# Mutations in a minibinder designed against an HTH araC/xylS-type domain

The target was the HTH araC/xylS-type domain-containing protein from Prauserella flavalba.

Target sequence: MERCPRAGSGSLTEIAGAVGLTRLALHDAFREHCGMTPQQYLRLVRLDGVRADLLAAPLAGVTIDEVALRWGFAHNRAFLLWYRERFGEWPAQTLRR

Starting binder sequence: QQLSVRERFLEIMKKIIMENFIEKKKKKNGIDDEYFFLSEEEQKEITKKVEKLLKKLKKILFA

Computed backbone of the complex, before any changes:
């Protein structure tokens, strides 16, 4: 049993099942339409969600750990590097704004 | 105009879902692509089903 499943893989399975498609069909369609995997695209969507929540955090009283988990990330090195690559700053810097 | 990453993801999903329903209708009717068309009622039915699945998808992703 795992405590931190791969968010992209598990999320893609749930999405595919919900809309009546195979994971392969979904993967092929995203490649055709935008040249990315659905997991890569979902990661961008989720990173944008994290940033939006961190910008609202002074009113909400949330931690980086809590926000990351809500959007399906572990608060680890991979998440921090993906966030920095996309936004040019660390999550802690966004939170201080 | 430009779509956000979220909006573009949902637009891609909408297109895929719609294409899947259209292909199901083609197989049910047994008509090849050259002669296939959808009635106004069939178009409304597919649109309603697509909107229902998009609402379900948004709950999974963003609730």
């Amino acid at each position: 049993m795992e405590r931190c499943p791969r968010a992209g893989s598990g999320s893609l399975t749930e999405i595919a099942g919900a809309v009546g498609l195979t994971r392969l069909a979904l993967h092929d369609a995203f490649r055709e339409h935008c040249g990315m995997t659905p997991q890569q695209y979902l990661r961008l969507v989720r990173l944008d969600g994290v940033r939006a929540d961190l910008l609202a955090a002074p009113l909400a009283g949330v931690t980086i750990d809590e926000v990351a988990l809500r959007w399906g990330f572990a608060h680890n090195r991979a998440f921090l590097l993906w966030y920095r690559e996309r936004f040019g700053e660390w999550p802690a810097q966004t939170l201080r704004r | 105009q430009q779509l956000s990453v979220r909006e573009r993801f949902l637009e891609i999903m909408k297109k895929i879902i719609m294409e899947n329903f259209i292909e199901k209708k083609k197989k049910k009717n047994g008509i090849d692509d050259e002669y296939f068309f959808l009635s106004e009622e069939e178009q409304k039915e597919i649109t309603k089903k697509v909107e229902k699945l998009l609402k379900k998808l948004k709950k999974i992703l963003f609730a």

All structures and changes in binding were computed, not determined by experiment.

## p.Met13Val/p.Ile16Phe

The p.Met13Val/p.Ile16Phe variant was a far poorer predicted binder than the starting design. In binder helix 1, Met13 had contacted target Val19, Leu26 and Phe30, while Ile16 met target Leu21, Ala29 and Phe30. No reliable complex emerged. Shortening one side chain while enlarging its neighbour may have spoiled the hydrophobic fit.

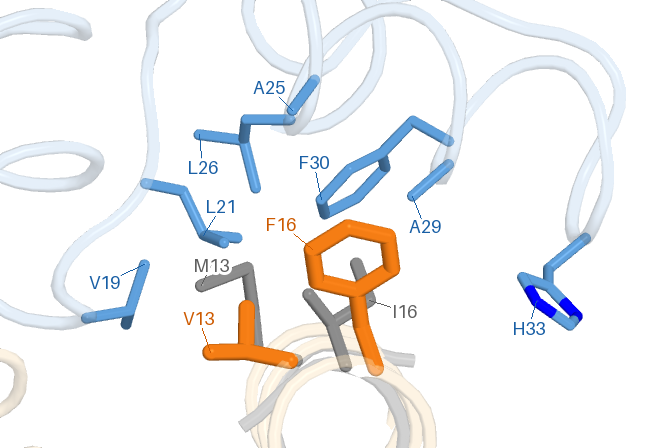
The p.Met13Val/p.Ile16Phe mutations, with old side chains gray, new ones orange and target residues, including Leu26 and Phe30, blue. In every panel, a dashed line is a polar contact in that particular model; a bond that most other predictions lack is treated as absent in the text.

## p.Arg8Met/p.Ile12Val/p.Asn20Tyr/p.Ile60Asn

Combining p.Arg8Met/p.Ile12Val/p.Asn20Tyr/p.Ile60Asn gave a much poorer predicted binder, whose placement was uncertain. Binder Ile12 had rested against target Phe30, His33 and Cys34, and binder Asn20 against target Leu21; the other two positions made marginal contact. Valine may have underfilled its site, or tyrosine crowded its own.

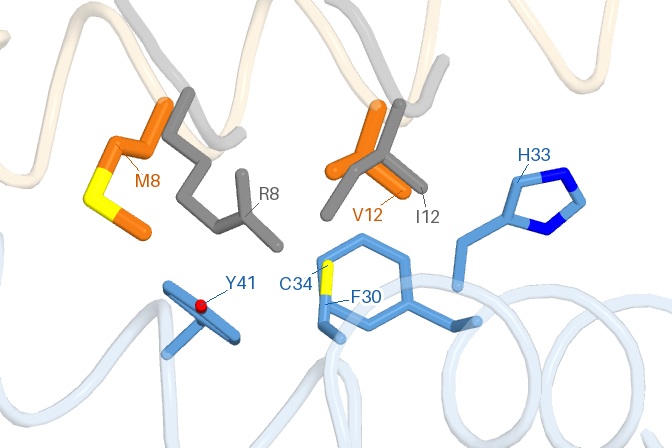
The p.Arg8Met/p.Ile12Val mutations beside target Phe30, His33, Cys34 and Tyr41.

## p.Val5Ala/p.Asn20Pro

With p.Val5Ala/p.Asn20Pro, the design became a far poorer predicted binder and could not be positioned reliably. Alanine shortened binder Val5, which had met target Tyr41, Leu44 and Val45. Proline, lacking a backbone amide hydrogen, plausibly disrupted binder helix 1 beside target Leu21.

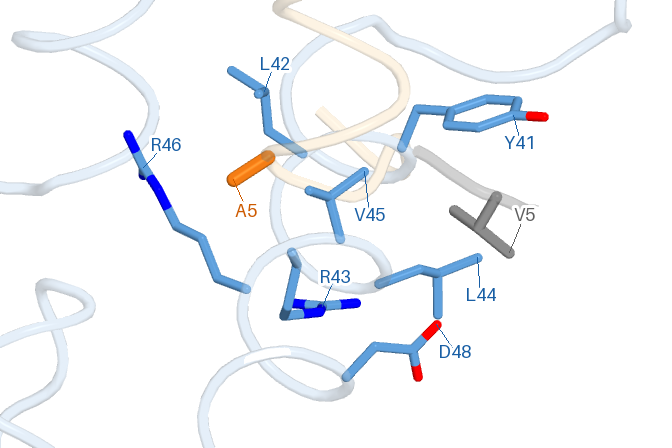
The p.Val5Ala mutation, overlaid on the earlier pose, near target Tyr41, Leu44 and Val45.

## p.Phe9Arg/p.Glu19Lys

The p.Phe9Arg/p.Glu19Lys pair produced a much poorer predicted binder, without a dependable bound model. Binder Phe9 had lain among target Phe30, Tyr41, Leu42 and Val45, where burying arginine's charge was probably costly. Charge reversal at binder Glu19, which had grazed target His33, could also have contributed.

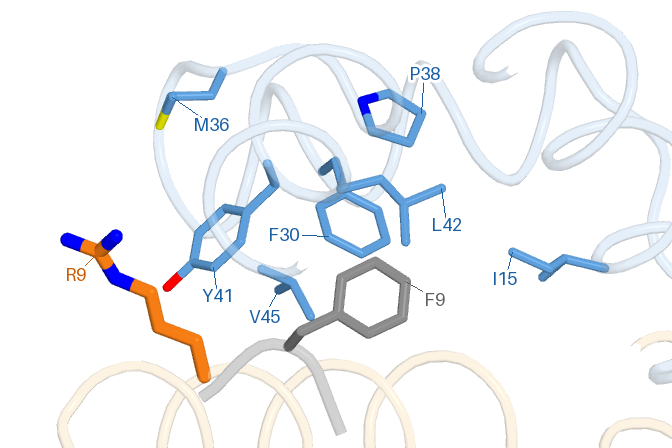
The p.Phe9Arg mutation, overlaid on the earlier pose, among target Phe30, Tyr41 and Leu42.

## p.Arg8Phe/p.Lys15Glu/p.Lys56Tyr

Introducing p.Arg8Phe/p.Lys15Glu/p.Lys56Tyr yielded a far poorer predicted binder of uncertain orientation. Binder Arg8 had brushed target Tyr41, while binder Lys15 and Lys56 contacted target His33 and Ala18, respectively. All three lost positive charge, but none had formed a salt bridge, leaving the cause unclear.

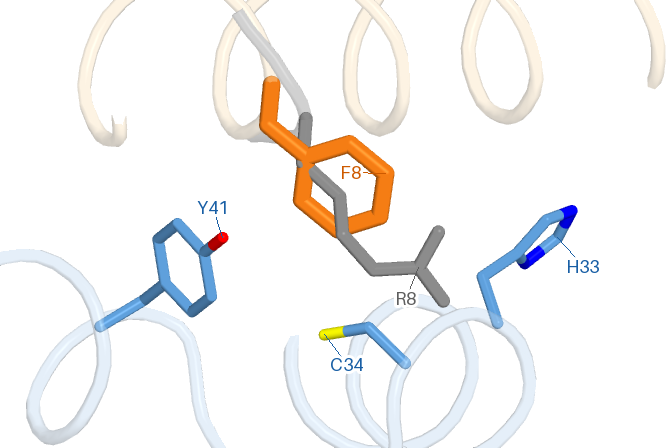
The p.Arg8Phe mutation near target His33, Cys34 and Tyr41.

## p.Gln1Ser/p.Lys14Arg/p.Asn20Ser/p.Leu57Ile

The p.Gln1Ser/p.Lys14Arg/p.Asn20Ser/p.Leu57Ile variant was a better predicted binder and became the current lead. Binder positions 1 and 14 made no stable contact, Ser20 skimmed target Val19 and Leu21, and binder Ile57 in helix 2 retained contact with target Ile15.

Elsewhere, binder Arg6 gained target Glu2 and Val45, and binder Phe9 gained target Pro38. Binder Met13 lost target Val19, and binder Phe62 lost target Val45 and Trp71. This repacking may have helped, although no single mutation could be credited.

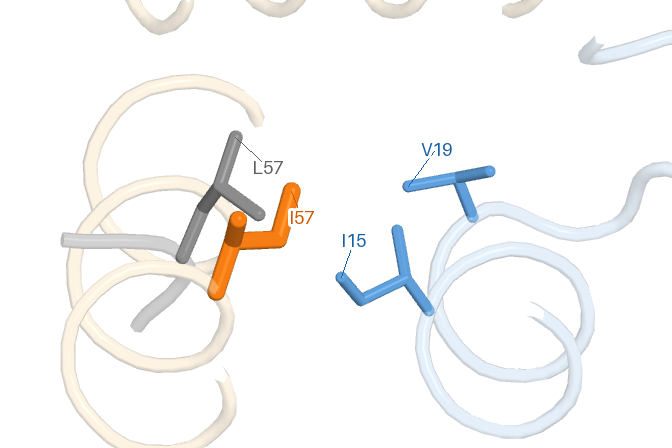
The p.Leu57Ile mutation beside target Ile15 and Val19.

## p.Val5Ala/p.Ala63Gly

Adding p.Val5Ala/p.Ala63Gly made a better predicted binder, which replaced the current lead. Binder Ala5 kept target Leu44 and Val45 but released Tyr41, while the binder's terminal Gly63 lightly touched target Arg6 as well as Arg3. Smaller residues may have eased the fit. Alanine's acceptance here implicated proline in the earlier p.Val5Ala/p.Asn20Pro result.

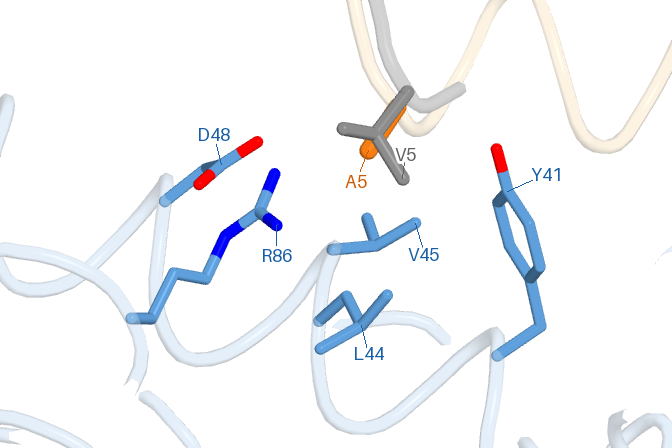
The p.Val5Ala mutation beside target Tyr41, Leu44 and Val45.

## p.Arg6Asn/p.Ile60Trp/p.Gly63Asp

Against the current lead, p.Arg6Asn/p.Ile60Trp/p.Gly63Asp was a far poorer predicted binder. Binder Asn6 lost arginine's salt bridge to target Glu2 and hydrogen bond to the target Arg3 backbone. Binder Trp60 kept target Glu14 and Ile15 but lost Ser11, and binder Asp63 only grazed target Arg3. The backbone hydrogen bond between binder Leu61 and target Arg6 also disappeared, suggesting a loosened hold on the target's N-terminal loop.

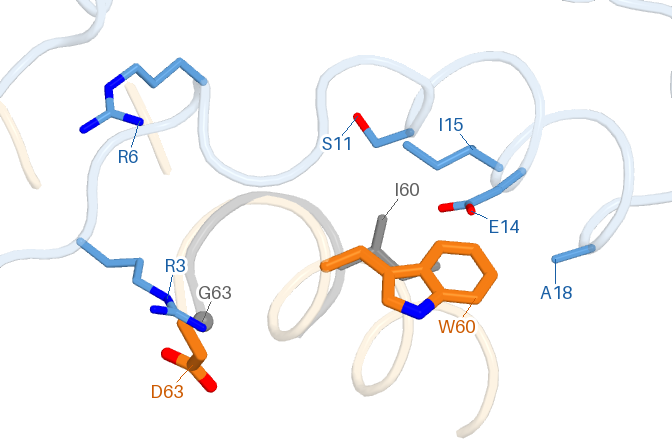
The p.Ile60Trp/p.Gly63Asp mutations near target Arg3, Ser11, Glu14 and Ile15.

## p.Ala5Pro/p.Lys27Glu/p.Leu53Gly/p.Gly63Ala

The p.Ala5Pro/p.Lys27Glu/p.Leu53Gly/p.Gly63Ala combination was a much poorer predicted binder. Binder Pro5 preserved alanine's contacts, while Glu27 and Ala63 had no stable partners. Glycine removed most of binder Leu53's contact with target Ala18 and Val19 and may have destabilized helix 2. Binder Arg6 also lost target Arg3 and Val45.

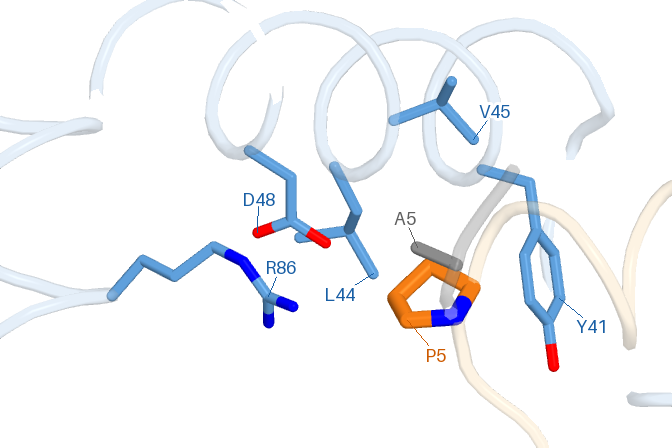
The p.Ala5Pro mutation beside target Leu44 and Val45.

## p.Arg6Lys/p.Arg8Glu/p.Glu19Asp/p.Leu61Ala

Together, p.Arg6Lys/p.Arg8Glu/p.Glu19Asp/p.Leu61Ala gave a poorer predicted binder. Binder Glu8 still met target Tyr41, and binder Asp19 still hydrogen-bonded to target His33. The likelier causes were binder Lys6, which lost the salt bridge despite its charge, and Ala61, which gave up leucine's packing against target Ile15 and Leu42 and its backbone bond to target Arg6.

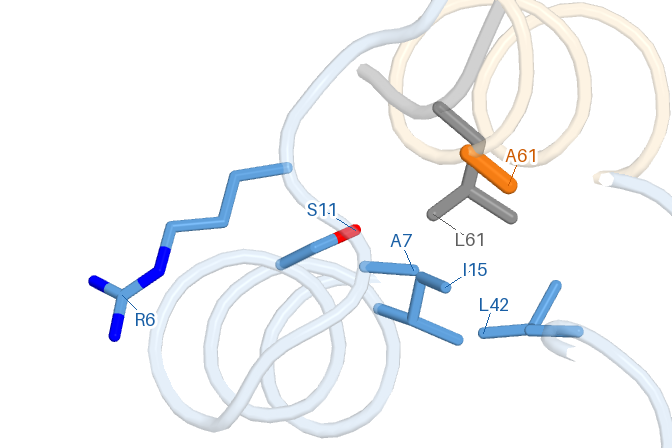
The p.Leu61Ala mutation near target Arg6, Ile15 and Leu42.

## p.Arg6Lys/p.Glu19Met/p.Phe62Leu

The p.Arg6Lys/p.Glu19Met/p.Phe62Leu variant was a poorer predicted binder. Binder Lys6 touched target Val45 but again missed Glu2, perhaps lacking arginine's reach. Binder Met19 lost the hydrogen bond to target His33, and binder Leu62 lost phenylalanine's contact with target Pro5. New hydrophobic contacts from binder Phe9 and Met13 apparently did not compensate.

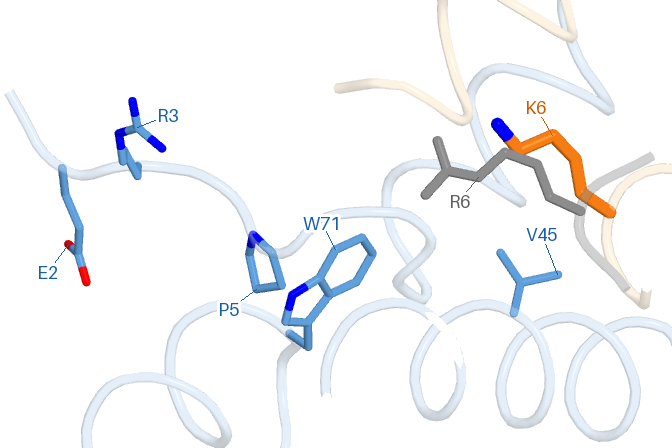
The p.Arg6Lys mutation near target Glu2, Arg3 and Val45.

## p.Ile16Trp/p.Lys24Phe

With p.Ile16Trp/p.Lys24Phe, the design was a far poorer predicted binder and lacked a trustworthy bound arrangement. Binder Ile16 had fitted against target Ala29, Phe30 and His33, where tryptophan was probably too bulky. Binder Lys24 had only skimmed target Val19 and Gly20, making its replacement a less likely cause.

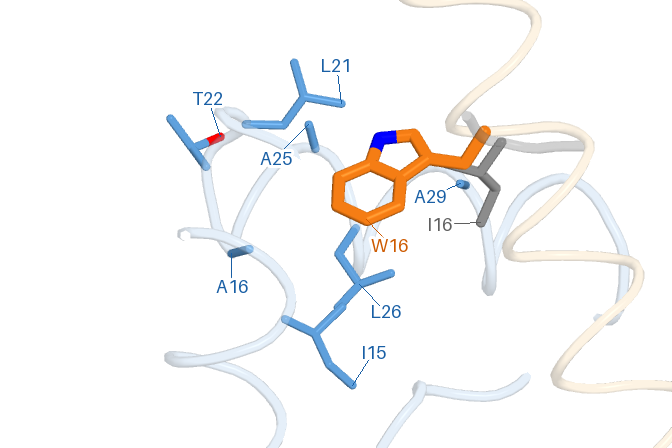
The p.Ile16Trp mutation near target Leu21, Leu26 and Ala29.

## p.Ala5Gly/p.Arg6Ala/p.Lys15Met/p.Ile16Tyr

Introducing p.Ala5Gly/p.Arg6Ala/p.Lys15Met/p.Ile16Tyr into helix 1 made a much poorer predicted binder, with unresolved placement. Binder Gly5 offered no side chain to target Leu44 and Val45, binder Ala6 could not form the salt bridge, and Met15 removed a charge beside target His33. Binder Tyr16 again suggested crowding by an aromatic ring, although no variant isolated that effect.

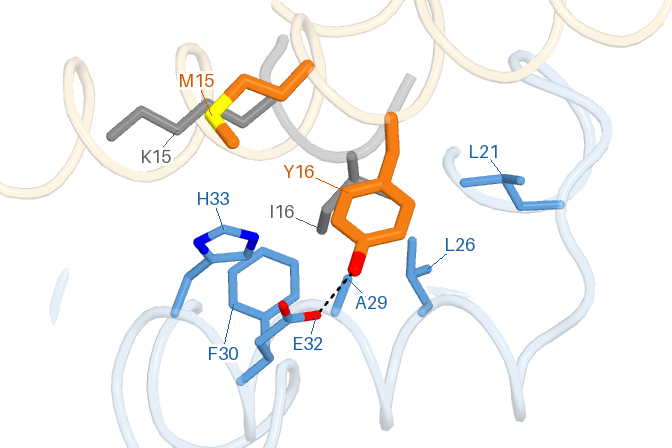
The p.Lys15Met/p.Ile16Tyr mutations beside target Ala29, Phe30 and His33.

## p.Arg6His/p.Ile17Gln/p.Ile57Met/p.Ile60Arg

The p.Arg6His/p.Ile17Gln/p.Ile57Met/p.Ile60Arg variant was a far poorer predicted binder, yielding no credible complex. Binder Ile17 had contacted target Val19, and binder Ile57 and Ile60 both met target Ile15. Adding polarity and altering shapes at this hydrophobic patch, while removing the salt-bridging arginine, may have disturbed both helices' contacts.

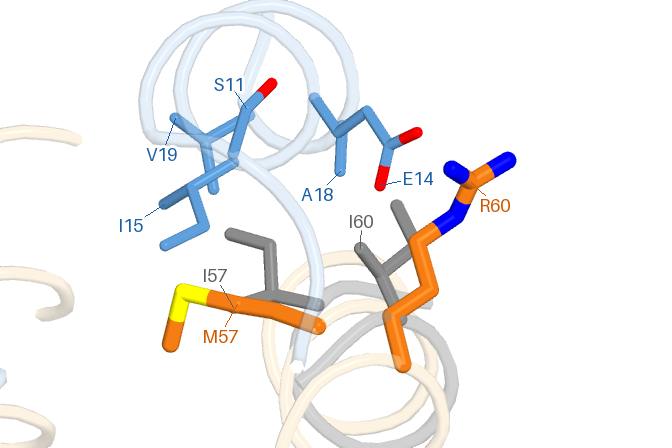
The p.Ile57Met/p.Ile60Arg mutations near target Ser11, Glu14 and Ile15.

## p.Phe9Val/p.Ile60Met/p.Leu61Asp/p.Phe62Ala

Combining p.Phe9Val/p.Ile60Met/p.Leu61Asp/p.Phe62Ala produced a much poorer predicted binder whose contacts could not be assigned. Valine probably underfilled binder Phe9's site among target Phe30, Pro38, Tyr41 and Leu42. In binder helix 2, Met60 lost branching, Asp61 introduced charge where leucine had met target Ile15 and Leu42, and binder Ala62 lacked the ring that had covered target Pro5.

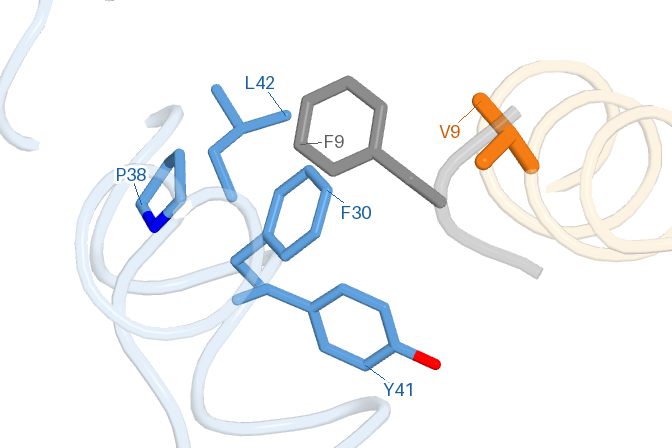
The p.Phe9Val mutation, overlaid on the earlier pose, among target Phe30, Pro38, Tyr41 and Leu42.

## p.Ile17Ala/p.Lys24His/p.Lys28Arg

The p.Ile17Ala/p.Lys24His/p.Lys28Arg mutations gave a better predicted binder, which became the current lead. In binder helix 1, Ala17 retained only faint contact with target Val19, and binder His24 and Arg28 had no stable partners. However, binder Ser20 gained a hydrogen bond to the target Val19 backbone, and binder Phe62 reached target Leu42. Trimming position 17 may have allowed a closer approach, though its effect was not isolated.

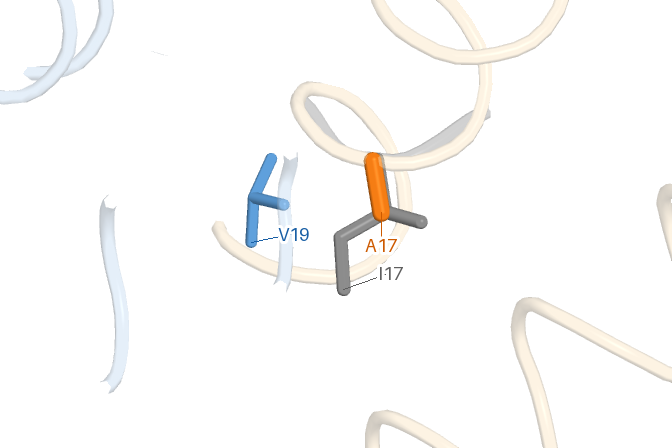
The p.Ile17Ala mutation beside target Val19.

## p.Arg6Ile/p.Ile12Tyr/p.Glu19Ser/p.Ser20Asn

Relative to the current lead, p.Arg6Ile/p.Ile12Tyr/p.Glu19Ser/p.Ser20Asn was a far poorer predicted binder, with no well-defined binding mode. It replaced the binder's polar partners for target Glu2, His33 and the Val19 backbone. Tyrosine may also have overfilled binder Ile12's site among target Phe30, His33, Cys34 and Tyr41.

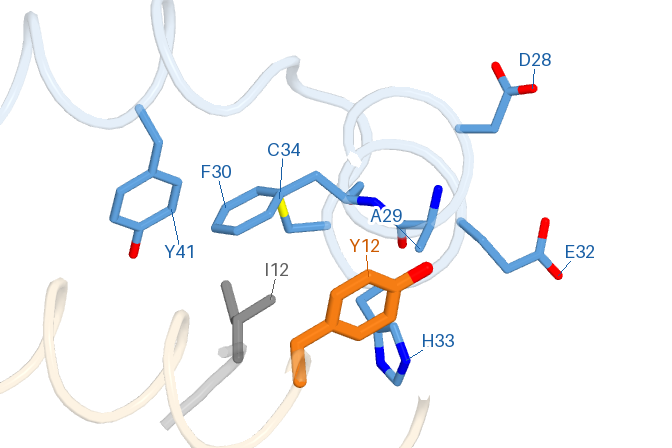
The p.Ile12Tyr mutation, overlaid on the earlier pose, near target Phe30, His33, Cys34 and Tyr41.

## p.Leu10Phe/p.Glu34Pro

The p.Leu10Phe/p.Glu34Pro variant was a comparable predicted binder, and the current lead was retained. Neither binder position touched the target consistently before or after, although binder Phe62 lost target Leu42. Proline was perhaps tolerated because binder position 34 lay in a loop.

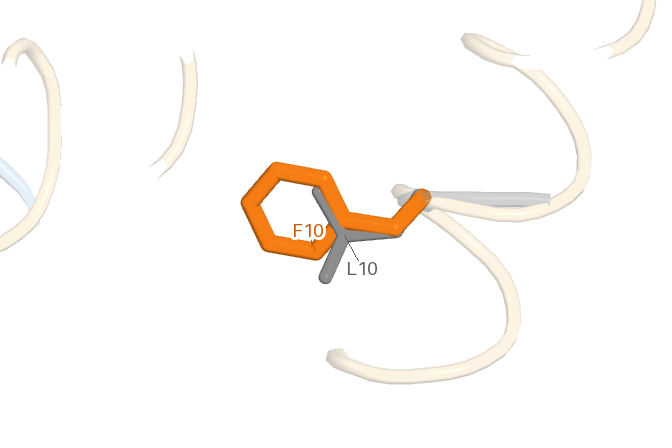
The p.Leu10Phe mutation, with no target residue near enough to draw.

## The resulting design

The best design carried p.Gln1Ser/p.Val5Ala/p.Lys14Arg/p.Ile17Ala/p.Asn20Ser/p.Lys24His/p.Lys28Arg/p.Leu57Ile/p.Ala63Gly. It was a far better predicted binder than the starting design, with a confidently modelled interface.

Final sequence: SQLSARERFLEIMRKIAMESFIEHKKKRNGIDDEYFFLSEEEQKEITKKVEKLLKKIKKILFG

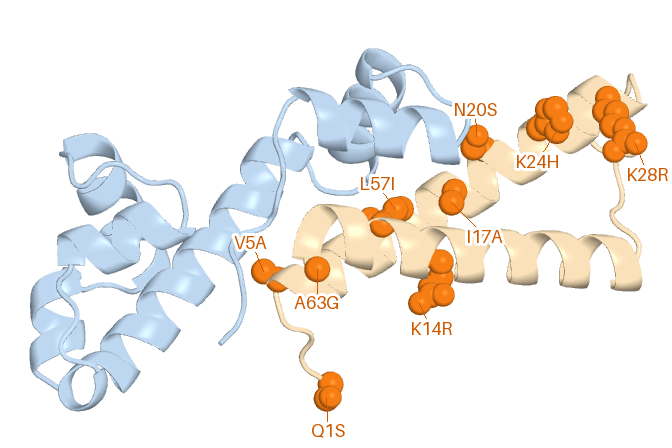
The final complex, with the target pale blue, the binder pale orange and side chains differing from the start as orange spheres.

## What the predictions favored

Because mutations came in groups, individual preferences remained inferences. The predictions favored a hydrophobic face on binder helix 1, with aromatic Phe9 and aliphatic Ile12, Met13 and Ile16 surrounding target Phe30. On binder helix 2, Leu53, Ile57, Ile60 and Leu61 covered the patch around target Ile15 and Val19, while binder Phe62 met target Pro5 and Leu42.

Favored polar links joined binder Arg6 to target Glu2, acidic binder residue 19 to target His33, binder Ser20 to the target Val19 backbone, and the binder's C-terminal backbone to target Arg6. Alanine sufficed at binder positions 5 and 17.

The predictions disfavored binders with aromatic residues at 12 or 16, smaller or charged residues at 9 or 61, proline at 20, glycine at 53, or any tested replacement of Arg6, even lysine.